Fitting a helical minibinder to PilT

A protein surface that mixes aromatic rings, small side chains and charged groups poses a chemical problem. A binder must cover the nonpolar parts closely while giving any polar group it buries a substitute for the water it displaces. The target here, the twitching motility protein PilT from Clostridia, offers such a surface, made largely of helices and their neighboring loops.

Target sequence: MVKLISGKMGSGKTKRIIQLANEAMEKSAGHVVFIDDDKRHMYDLKHDLRFISMADYPVTSISEFLGFVCGVISNDYDIEHIFIDGLCKVMDCKVTQTPEFVSKLEEISKRYDISFIATISCDELPSELDGYLI

Starting minibinder, 93 residues: SLESDLVKAIAAYYKLQRLMRKLSRRGQSLLFGAIYEALQNGEPVDPEELRERFREEGVDLSEEEAEELAEAIYEMLESLEAIRRRRRRRRRR

Predicted complex (target, then binder):
């Protein structure tokens, strides 16, 4: 499944997704991956969690980012959860592109049985995404 | 078998990683896009088509480089399919 946390910058989304990732590490039998646009929050996460900074991987489109995610999955058949802090930050997309992005992420989620939780900074979330909010 | 699939996945990962290190940052980004498109299509990646796509974005590949990348993409797709099959079997239990 795919779930979203939305809100304006400074609304506590990053703190919330970090808390969820650390809780998943405590409960998960499989591996947890956390993807962020840089390394600022790396030390707030449990040390066994796999942290990835997209500053190291210059993707410029939804397809490129999803290809990167498929690469991560291909190397680790035990992944259960992938957390993405800043869905539009990791590949510099506009909020209007997020319905397409989430739809494709849901396809990957169903295909490989992986849970995705992502944050989106926005004033108004596209209404197509209301069903994903937590 | 699980061990055979795992060995293939690890080998495909290291091969792709080695090839990525030879690419510019833009080349690496293009490679990720090609992987996703190949997965959506479910078809072989033609090395000449891959080379042309990279050239259109300003990244020149030799024929040998394009062939190696196309092969690496295929090996990764096989790994992803093996992972998908394993997860389907788990759900049926």
């Amino acid at each position: 499944m795919v779930k979203l946390i939305s809100g304006k910058m400074g609304s506590g989304k990053t703190k919330r997704i970090i808390q969820l990732a650390n809780e998943a590490m405590e409960k998960s039998a499989g591996h947890v991956v956390f993807i962020d646009d840089d390394k600022r929050h790396m030390y707030d996460l449990k040390h066994d969690l796999r942290f990835i900074s997209m500053a190291d991987y210059p993707v410029t489109s939804i397809s490129e980012f999803l290809g990167f995610v498929c690469g991560v999955i291909s190397n680790d058949y035990d992944i259960e959860h992938i957390f993405i802090d800043g869905l539009c930050k990791v590949m510099d997309c506009k909020v209007t592109q997020t319905p397409e992005f989430v739809s494709k992420l849901e396809e990957i989620s169903k295909r490989y049985d992986i849970s995705f939780i992502a944050t989106i900074s926005c004033d108004e979330l596209p209404s197509e995404l209301d069903g994903y909010l937590i | 078998s699980l061990e055979s699939d795992l060995v293939k996945a690890i080998a495909a990962y290291y091969k792709l990683q080695r090839l990525m290190r030879k690419l510019s940052r833009r080349g690496q980004s293009l490679l990720f896009g090609a992987i996703y498109e190949a997965l959506q299509n479910g078809e072989p990646v033609d090395p000449e088509e891959l080379r042309e796509r990279f050239r259109e974005e300003g990244v020149d590949l030799s024929e040998e480089e394009a062939e190696e990348l196309a092969e690496a993409i295929y090996e990764m797709l096989e790994s992803l399919e093996a992972i998908r099959r394993r997860r389907r079997r788990r759900r049926r239990r």

The binder's second helix lies against the target from about Ala55 to Phe68. Its fourth helix meets target residues around Ser74 and Tyr112, and its first helix reaches target Asn75 and Tyr77. Each trial changes the best design so far and is compared with it, and notation such as R87Y always refers to the binder. All structures and outcomes described here are computed, and none has been measured.

Trial 1 makes the change R87Y in the fourth helix, where the arginine hydrogen bonds to the backbone of target Tyr77, Ile79 and Tyr112. It yields a binder predicted to grip the target less firmly than the starting design. Tyrosine still rests against target Tyr112 and Asp113, but the backbone bonds vanish. The likely reason is that a rigid ring with a single hydroxyl cannot replace a flexible side chain rich in hydrogen bond donors.

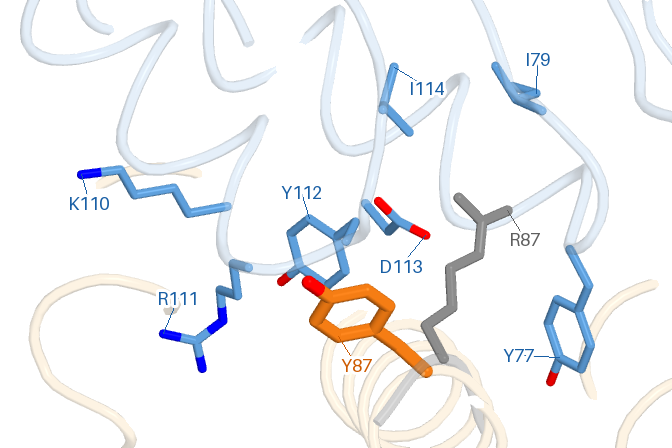
R87Y is shown near target Tyr77, Ile79, Tyr112 and Asp113, with the old side chain gray, the new one orange and target residues blue. Throughout, dashed lines are the polar contacts of just the one model drawn; the text follows the consensus of the predictions, so the two can differ.

Trial 2 combines Y36H and L80I. Binder Tyr36, in the second helix, lies against target Ser63, Leu66 and Lys104, while Leu80, in the fourth, meets target Cys70, Ile73, Ser74 and Tyr112. The pair is predicted to be a large setback. The variant cannot be placed reliably on the target. A smaller, more polar ring and a differently branched side chain could each loosen the fit, and their effects cannot be separated.

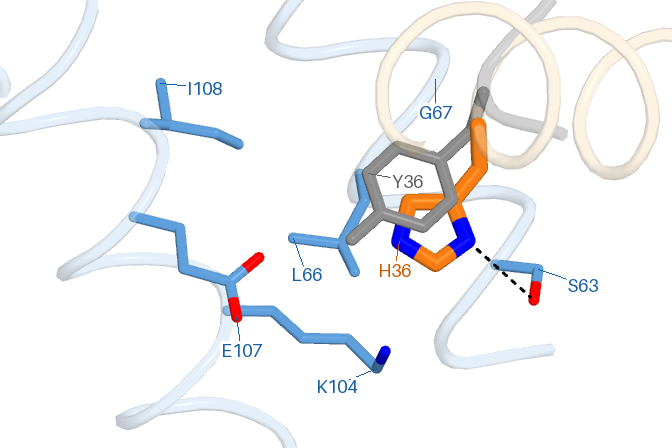
Y36H is shown with target Ser63, Leu66 and Lys104.

Trial 3 makes L80M alone, replacing the leucine that sits among target Cys70, Ile73, Ser74 and Tyr112. By the prediction, this is a loss for binding. Methionine touches the same residues, though a distant hydrogen bond from binder Ser29 to target Glu64 disappears. The local contacts do not explain the loss, but a more flexible chain may cost more to hold still.

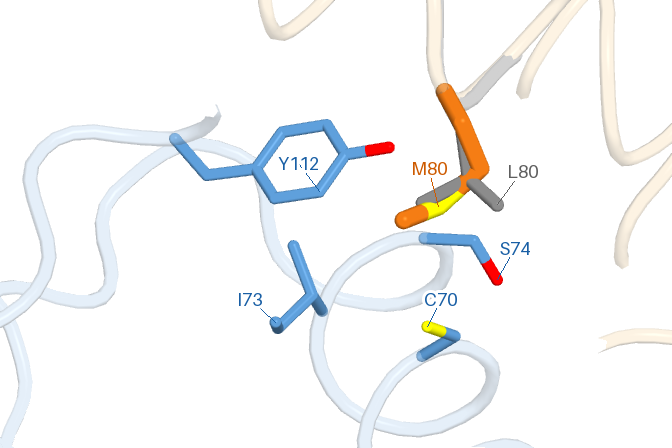
L80M is shown among target Cys70, Ile73, Ser74 and Tyr112.

Trial 4 brings together L30N, G33D, Y36L and R91K. Binder Leu30 and Gly33 graze target Glu64, binder Tyr36 covers target Ser63, Leu66 and Lys104, and binder Arg91 touches target Asp113. Computed binding falls far below that of the best design so far. No dependable arrangement of the complex emerges. Placing an aspartate beside target Glu64 and removing an aromatic ring are both plausible causes, but neither is tested alone.

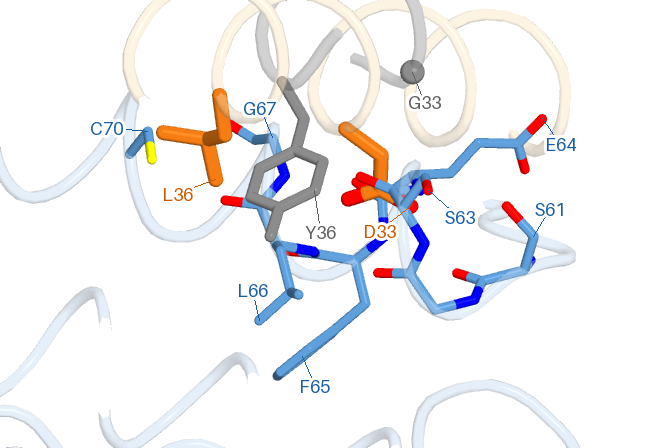
Y36L and G33D are laid onto the earlier design's pose, near target Ser63, Glu64 and Leu66.

Trial 5 makes S29G in the second helix, where the serine hydrogen bonds to target Glu64 and the backbone of target Pro58. The resulting binder is predicted to hold the target more firmly. Glycine only brushes those residues, while binder Asp5 gains a backbone-mediated hydrogen bond with target Tyr77. Perhaps the serine's bonds scarcely repay the cost of shedding water, or its removal lets the helices settle differently. S29G is carried forward.

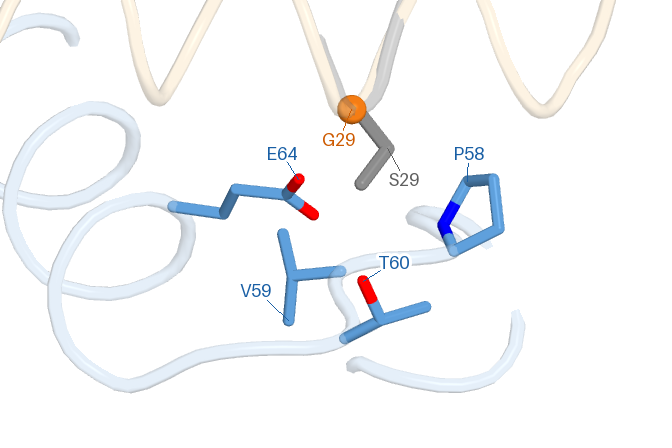
S29G is shown beside target Pro58, Val59, Thr60 and Glu64.

Trial 6 pairs L6F in the first helix with I83T in the fourth. Both original residues touch target Tyr77, and the isoleucine also meets target Ile73 and Ser74. The expected effect is a large setback. Phenylalanine makes only glancing contact with the tyrosine, and threonine no longer reaches target Ile73 or Ser74. Poorer nonpolar packing probably matters, through either change or both.

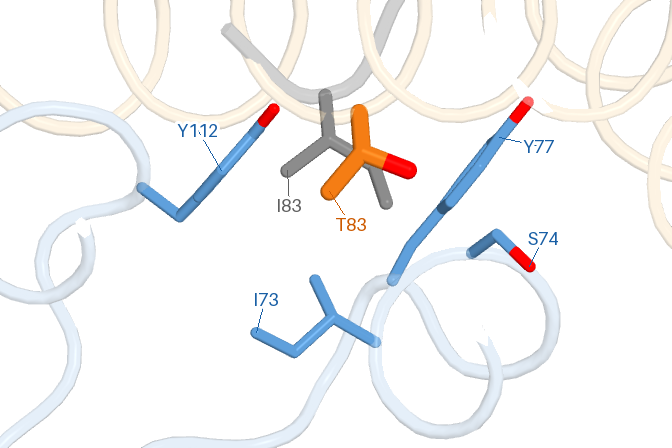
I83T is shown with target Ile73, Ser74, Tyr77 and Tyr112.

Trial 7 makes Q28M and L77M. Binder Gln28, in the second helix, skims target Pro58, and binder Leu77, in the fourth, has no lasting contact with the target. As modelled, the pair is a gain for binding. Met28 now lies against target Tyr57, binder Leu39 reaches target Cys70, and binder Arg91 forms a salt bridge with target Asp113. Methionine's sulfur suits aromatic rings, which suggests a role for Met28, although Met77 may help indirectly. Both changes are kept.

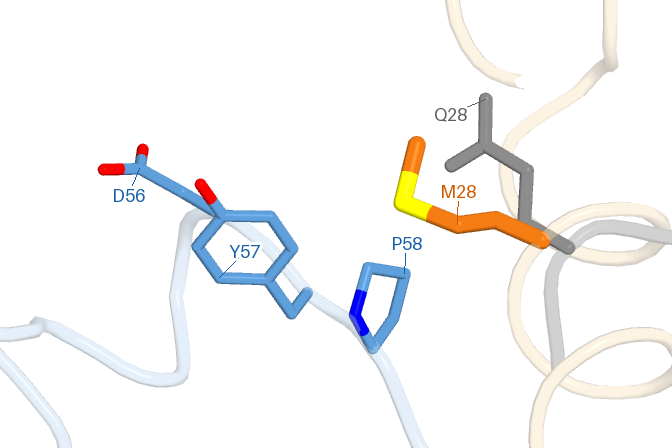
Q28M is shown beside target Asp56, Tyr57 and Pro58.

Trial 8 makes L30F, at a second-helix leucine that only grazes target Glu64. Predicted binding shows a large loss relative to the best design so far. The ring makes no better contact, and binder Arg26 loses both its hydrogen bond to target Thr60 and its salt bridge with target Glu64. The added bulk probably disturbs this arginine, which sits one helical turn away.

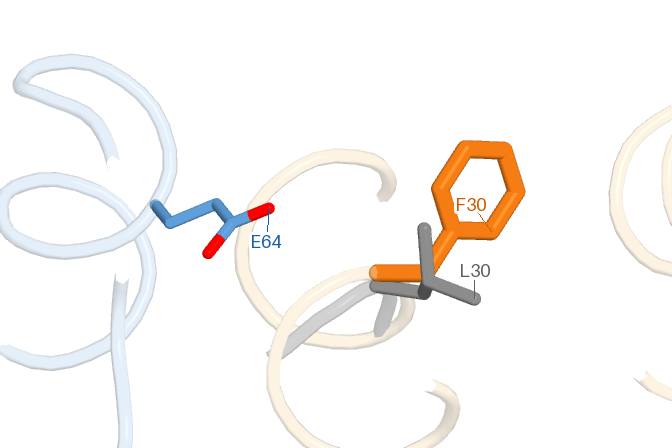
L30F is shown next to target Glu64.

Trial 9 changes neighbors in the fourth helix, S79D and L80A. The serine lightly touches target Ser74 and Tyr77, and the leucine fits against target Ile73, Ser74 and Tyr112. This yields a binder predicted to grip far less firmly. Its position on the target is too uncertain to assign contacts. Alanine may leave a cavity, and aspartate may bring an unpaired charge into the interface.

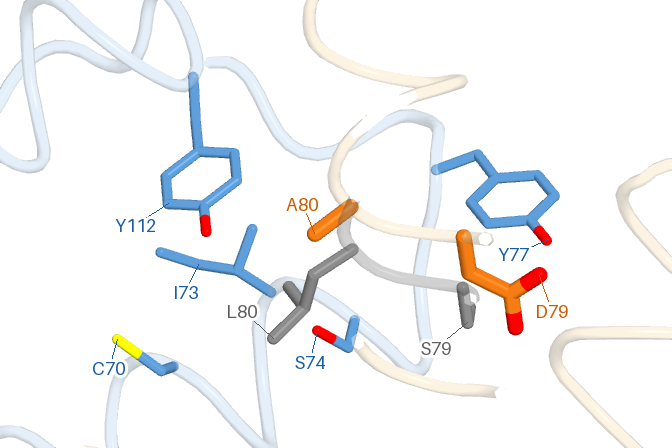
L80A and S79D are shown with target Ile73, Ser74, Tyr77 and Tyr112.

Trial 10 combines R25M and I83F. Binder Arg25, in the second helix, hydrogen bonds to the backbone of target Ala55 and leans on target Pro58, while binder Ile83 meets target Ile73, Ser74 and Tyr77. The prediction points to a setback. Methionine keeps the proline contact but cannot make the backbone bond. Phenylalanine leaves target Ser74 and reaches target Asp76 and Tyr112. The missing bond or an awkward fit of the larger ring could be responsible.

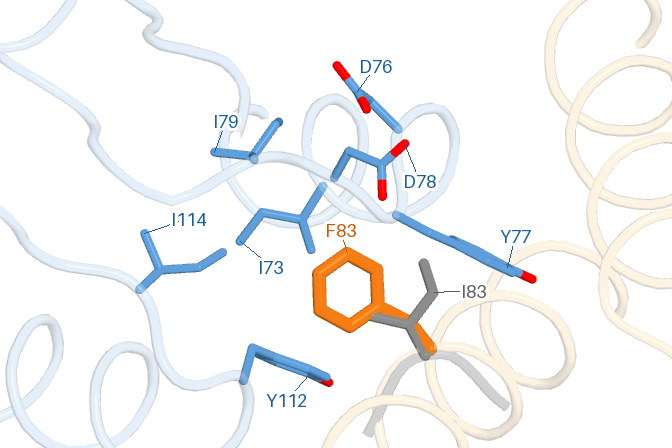
I83F is shown among target Ile73, Asp76, Tyr77 and Tyr112.

Trial 11 makes R86Y, at a fourth-helix arginine that lies along target Tyr77. In the model, this is a non-event for binding. The new tyrosine keeps that contact and adds a hydrogen bond to target Asp78, which may be worth little if water serves equally well. The change is not kept.

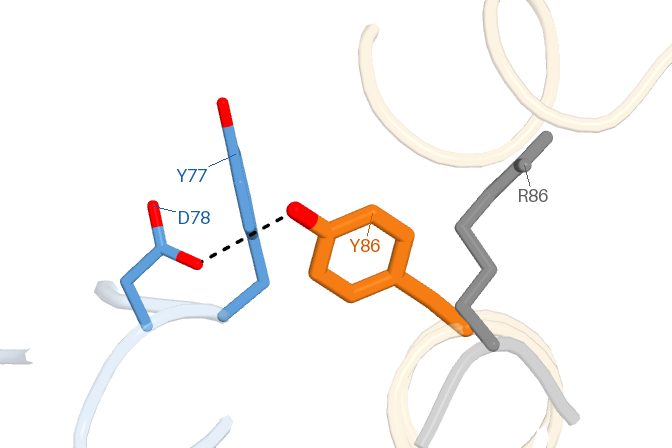
R86Y is shown beside target Tyr77 and Asp78.

Trial 12 makes L6K, replacing the first-helix leucine that rests on target Tyr77. Computed binding shows a gain over the best design so far. Lysine still touches the ring and also forms a salt bridge with target Asp78. Its hydrocarbon stem and charged tip seem well matched to an aromatic residue beside an acid. Farther off, binder Arg90 pairs with target Asp113, and binder Arg91 bonds to the backbone of target Lys110. L6K is carried forward.

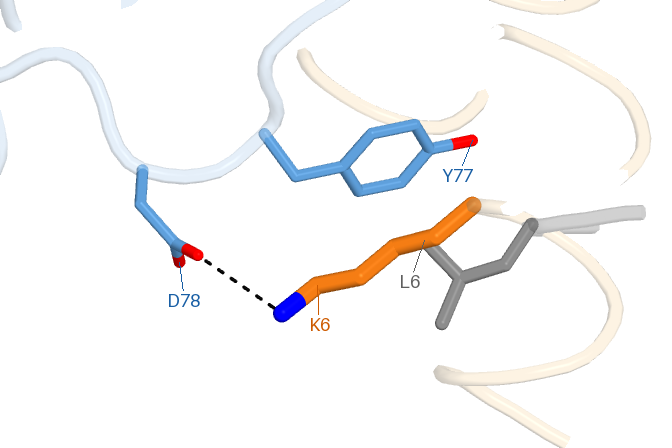
L6K is shown beside target Tyr77 and Asp78.

Trial 13 makes M28Q, G29S, M76I and R87K. Binder Met28 touches target Tyr57, Gly29 skims target Pro58 and Glu64, and Met76 meets target Gly71 and Ser74. Binder Arg87 bonds to the backbone of target Tyr77, Ile79, Tyr112 and Asp113. The variant is predicted to grip about as firmly, and is set aside. Gln28 shifts to target Pro58, Ser29 makes only light contact, Ile76 keeps target Ser74, and Lys87 retains the bonds to target Ile79 and Tyr112. Undoing changes from earlier gains brings no net cost, so their benefit may depend on context or be made up by the other changes.

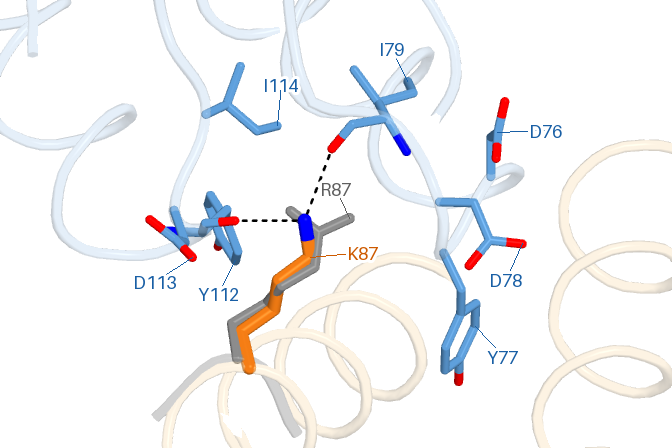
R87K is shown with target Tyr77, Ile79, Tyr112 and Asp113.

Trial 14 makes E81D, shortening a fourth-helix glutamate that forms a salt bridge with target Arg111. The change is predicted to be a wash, and the glutamate stays. Aspartate makes no persistent contact with the target, which suggests that this bridge contributes little by itself.

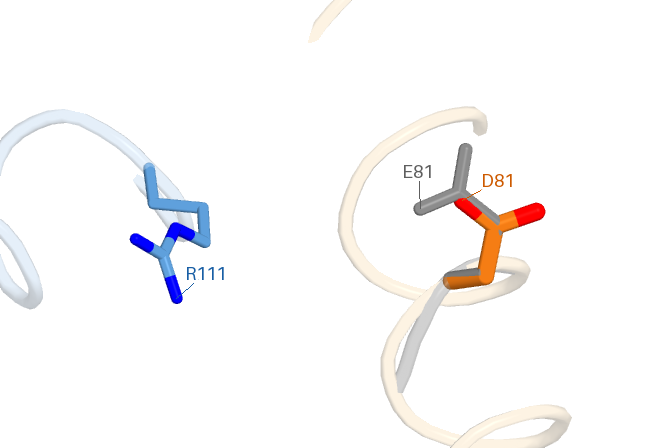
E81D is shown near target Arg111.

Trial 15 pairs K6L with E81I. Binder Lys6 engages target Tyr77 and Asp78, and binder Glu81 pairs with target Arg111. By the prediction, this is a large loss for binding. Leucine keeps the ring contact, isoleucine finds no steady partner, and neither can form a salt bridge. Reversing L6K probably explains part of the drop. Since aspartate is tolerated at binder position 81, any further cost may come from losing the negative charge more than the bridge itself.

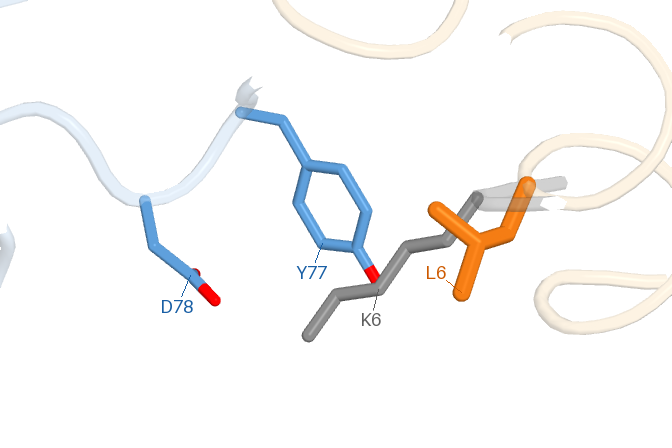
K6L is shown beside target Tyr77 and Asp78.

Trial 16 makes D5L, R26E, Q40T and E81P. On the binder, Asp5 touches target Tyr77, Arg26 bonds to target Thr60 and Glu64, Gln40 grazes target Glu107, and Glu81 pairs with target Arg111. Modelled binding is far weaker than for the best design so far. The variant has no trustworthy placement. Glutamate at binder position 26 could repel target Glu64, and proline could distort the fourth helix, but no single cause is isolated.

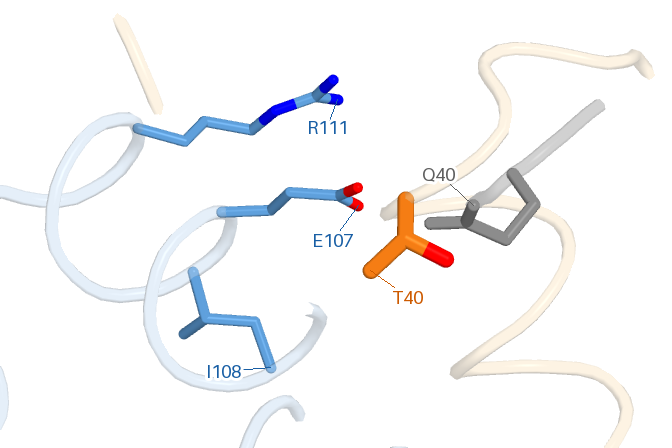
Q40T is shown near target Glu107, Ile108 and Arg111.

Trial 17 combines A9G, M76I, S79A and R86Y. Binder Ala9, in the first helix, and Arg86 both touch target Tyr77. Binder Met76 meets target Gly71 and Ser74, and binder Ser79 brushes target Ser74 and Tyr77. The result is a binder predicted to grip more firmly, and all four changes are kept. Gly9 lies lightly by target Ser74 and Asn75, Ile76 holds target Ser74, Ala79 stays marginal, and Tyr86 rests on target Tyr77. Binder Tyr13 gains a hydrogen bond to target Arg50, while binder Lys6 and Arg90 lose their bridges to target Asp78 and Asp113. Smaller side chains may let the helices reseat, but the gain belongs to the combination.

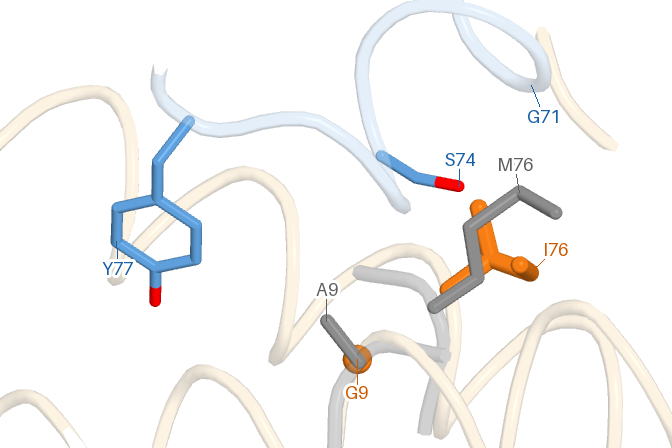
A9G and M76I are shown with target Gly71, Ser74 and Tyr77.

Trial 18 makes R25M and Y86L. Binder Arg25 bonds to the backbone of target Ala55 and touches target Pro58, and binder Tyr86 lies on target Tyr77. The pair is expected to be a setback. The proline and tyrosine contacts survive, but the backbone bond is gone and binder Ile76 leaves target Ser74. Both variants containing R25M fare worse, which suggests, without isolating it, that the arginine's bond is useful.

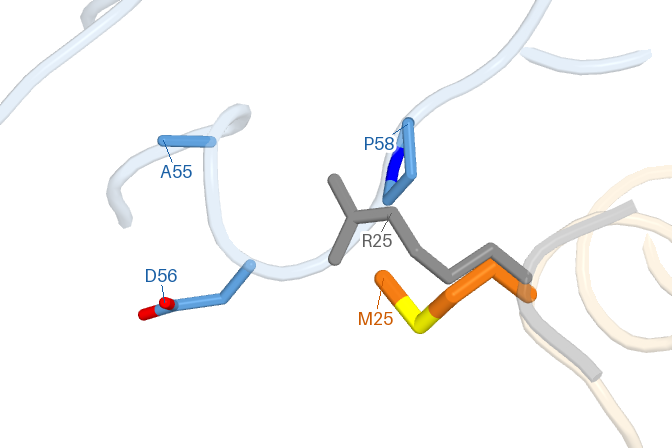
R25M is shown beside target Ala55, Asp56 and Pro58.

The best design overall comes from trial 17 and carries L6K, A9G, Q28M, S29G, M76I, L77M, S79A and R86Y. It is predicted to bind far better than the starting design, and its interface is modelled with confidence.

Final sequence: SLESDKVKGIAAYYKLQRLMRKLSRRGMGLLFGAIYEALQNGEPVDPEELRERFREEGVDLSEEEAEELAEAIYEIMEALEAIRRYRRRRRRR

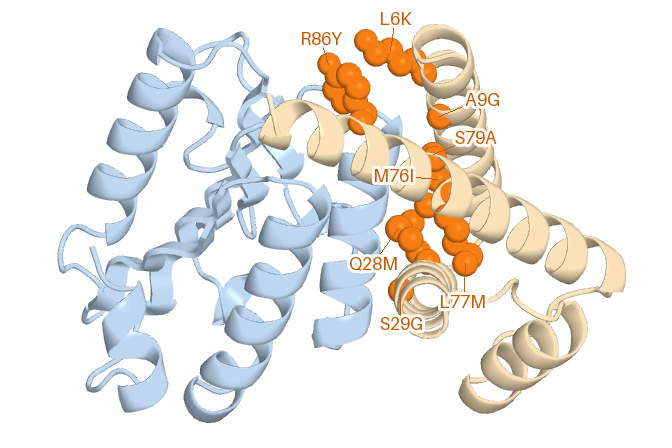
The whole final complex is shown with the target pale blue, the binder pale orange and the side chains that differ from the start as orange spheres.

The predictions favor a binder that covers the target stretch from Ser63 to Ser74 with well-fitted nonpolar and aromatic side chains. Binder Phe32, Tyr36, Leu80 and Ile83 form this center. Phe32 is never varied, and every variant altering one of the others fares worse, although only Leu80 is changed alone. Around them, the predictions favor long, positively charged donors: binder Arg25 and Arg87 for the target's backbone, and Arg26 for target Thr60 and Glu64.

Toward the edges, they favor lysine at binder position 6 beside target Tyr77, glycine at 29 and, as part of a pair of changes, methionine at 28 against target Tyr57. Either acid serves at binder position 81, and arginine or tyrosine at 86. Small residues at 9 and 79 with isoleucine at 76 are supported only in combination. The clearest things to avoid on the binder are phenylalanine at 30, methionine at 80 and tyrosine at 87. Less directly, the predictions also disfavor acids facing target Glu64, proline within the fourth helix, and smaller or more polar side chains at the center.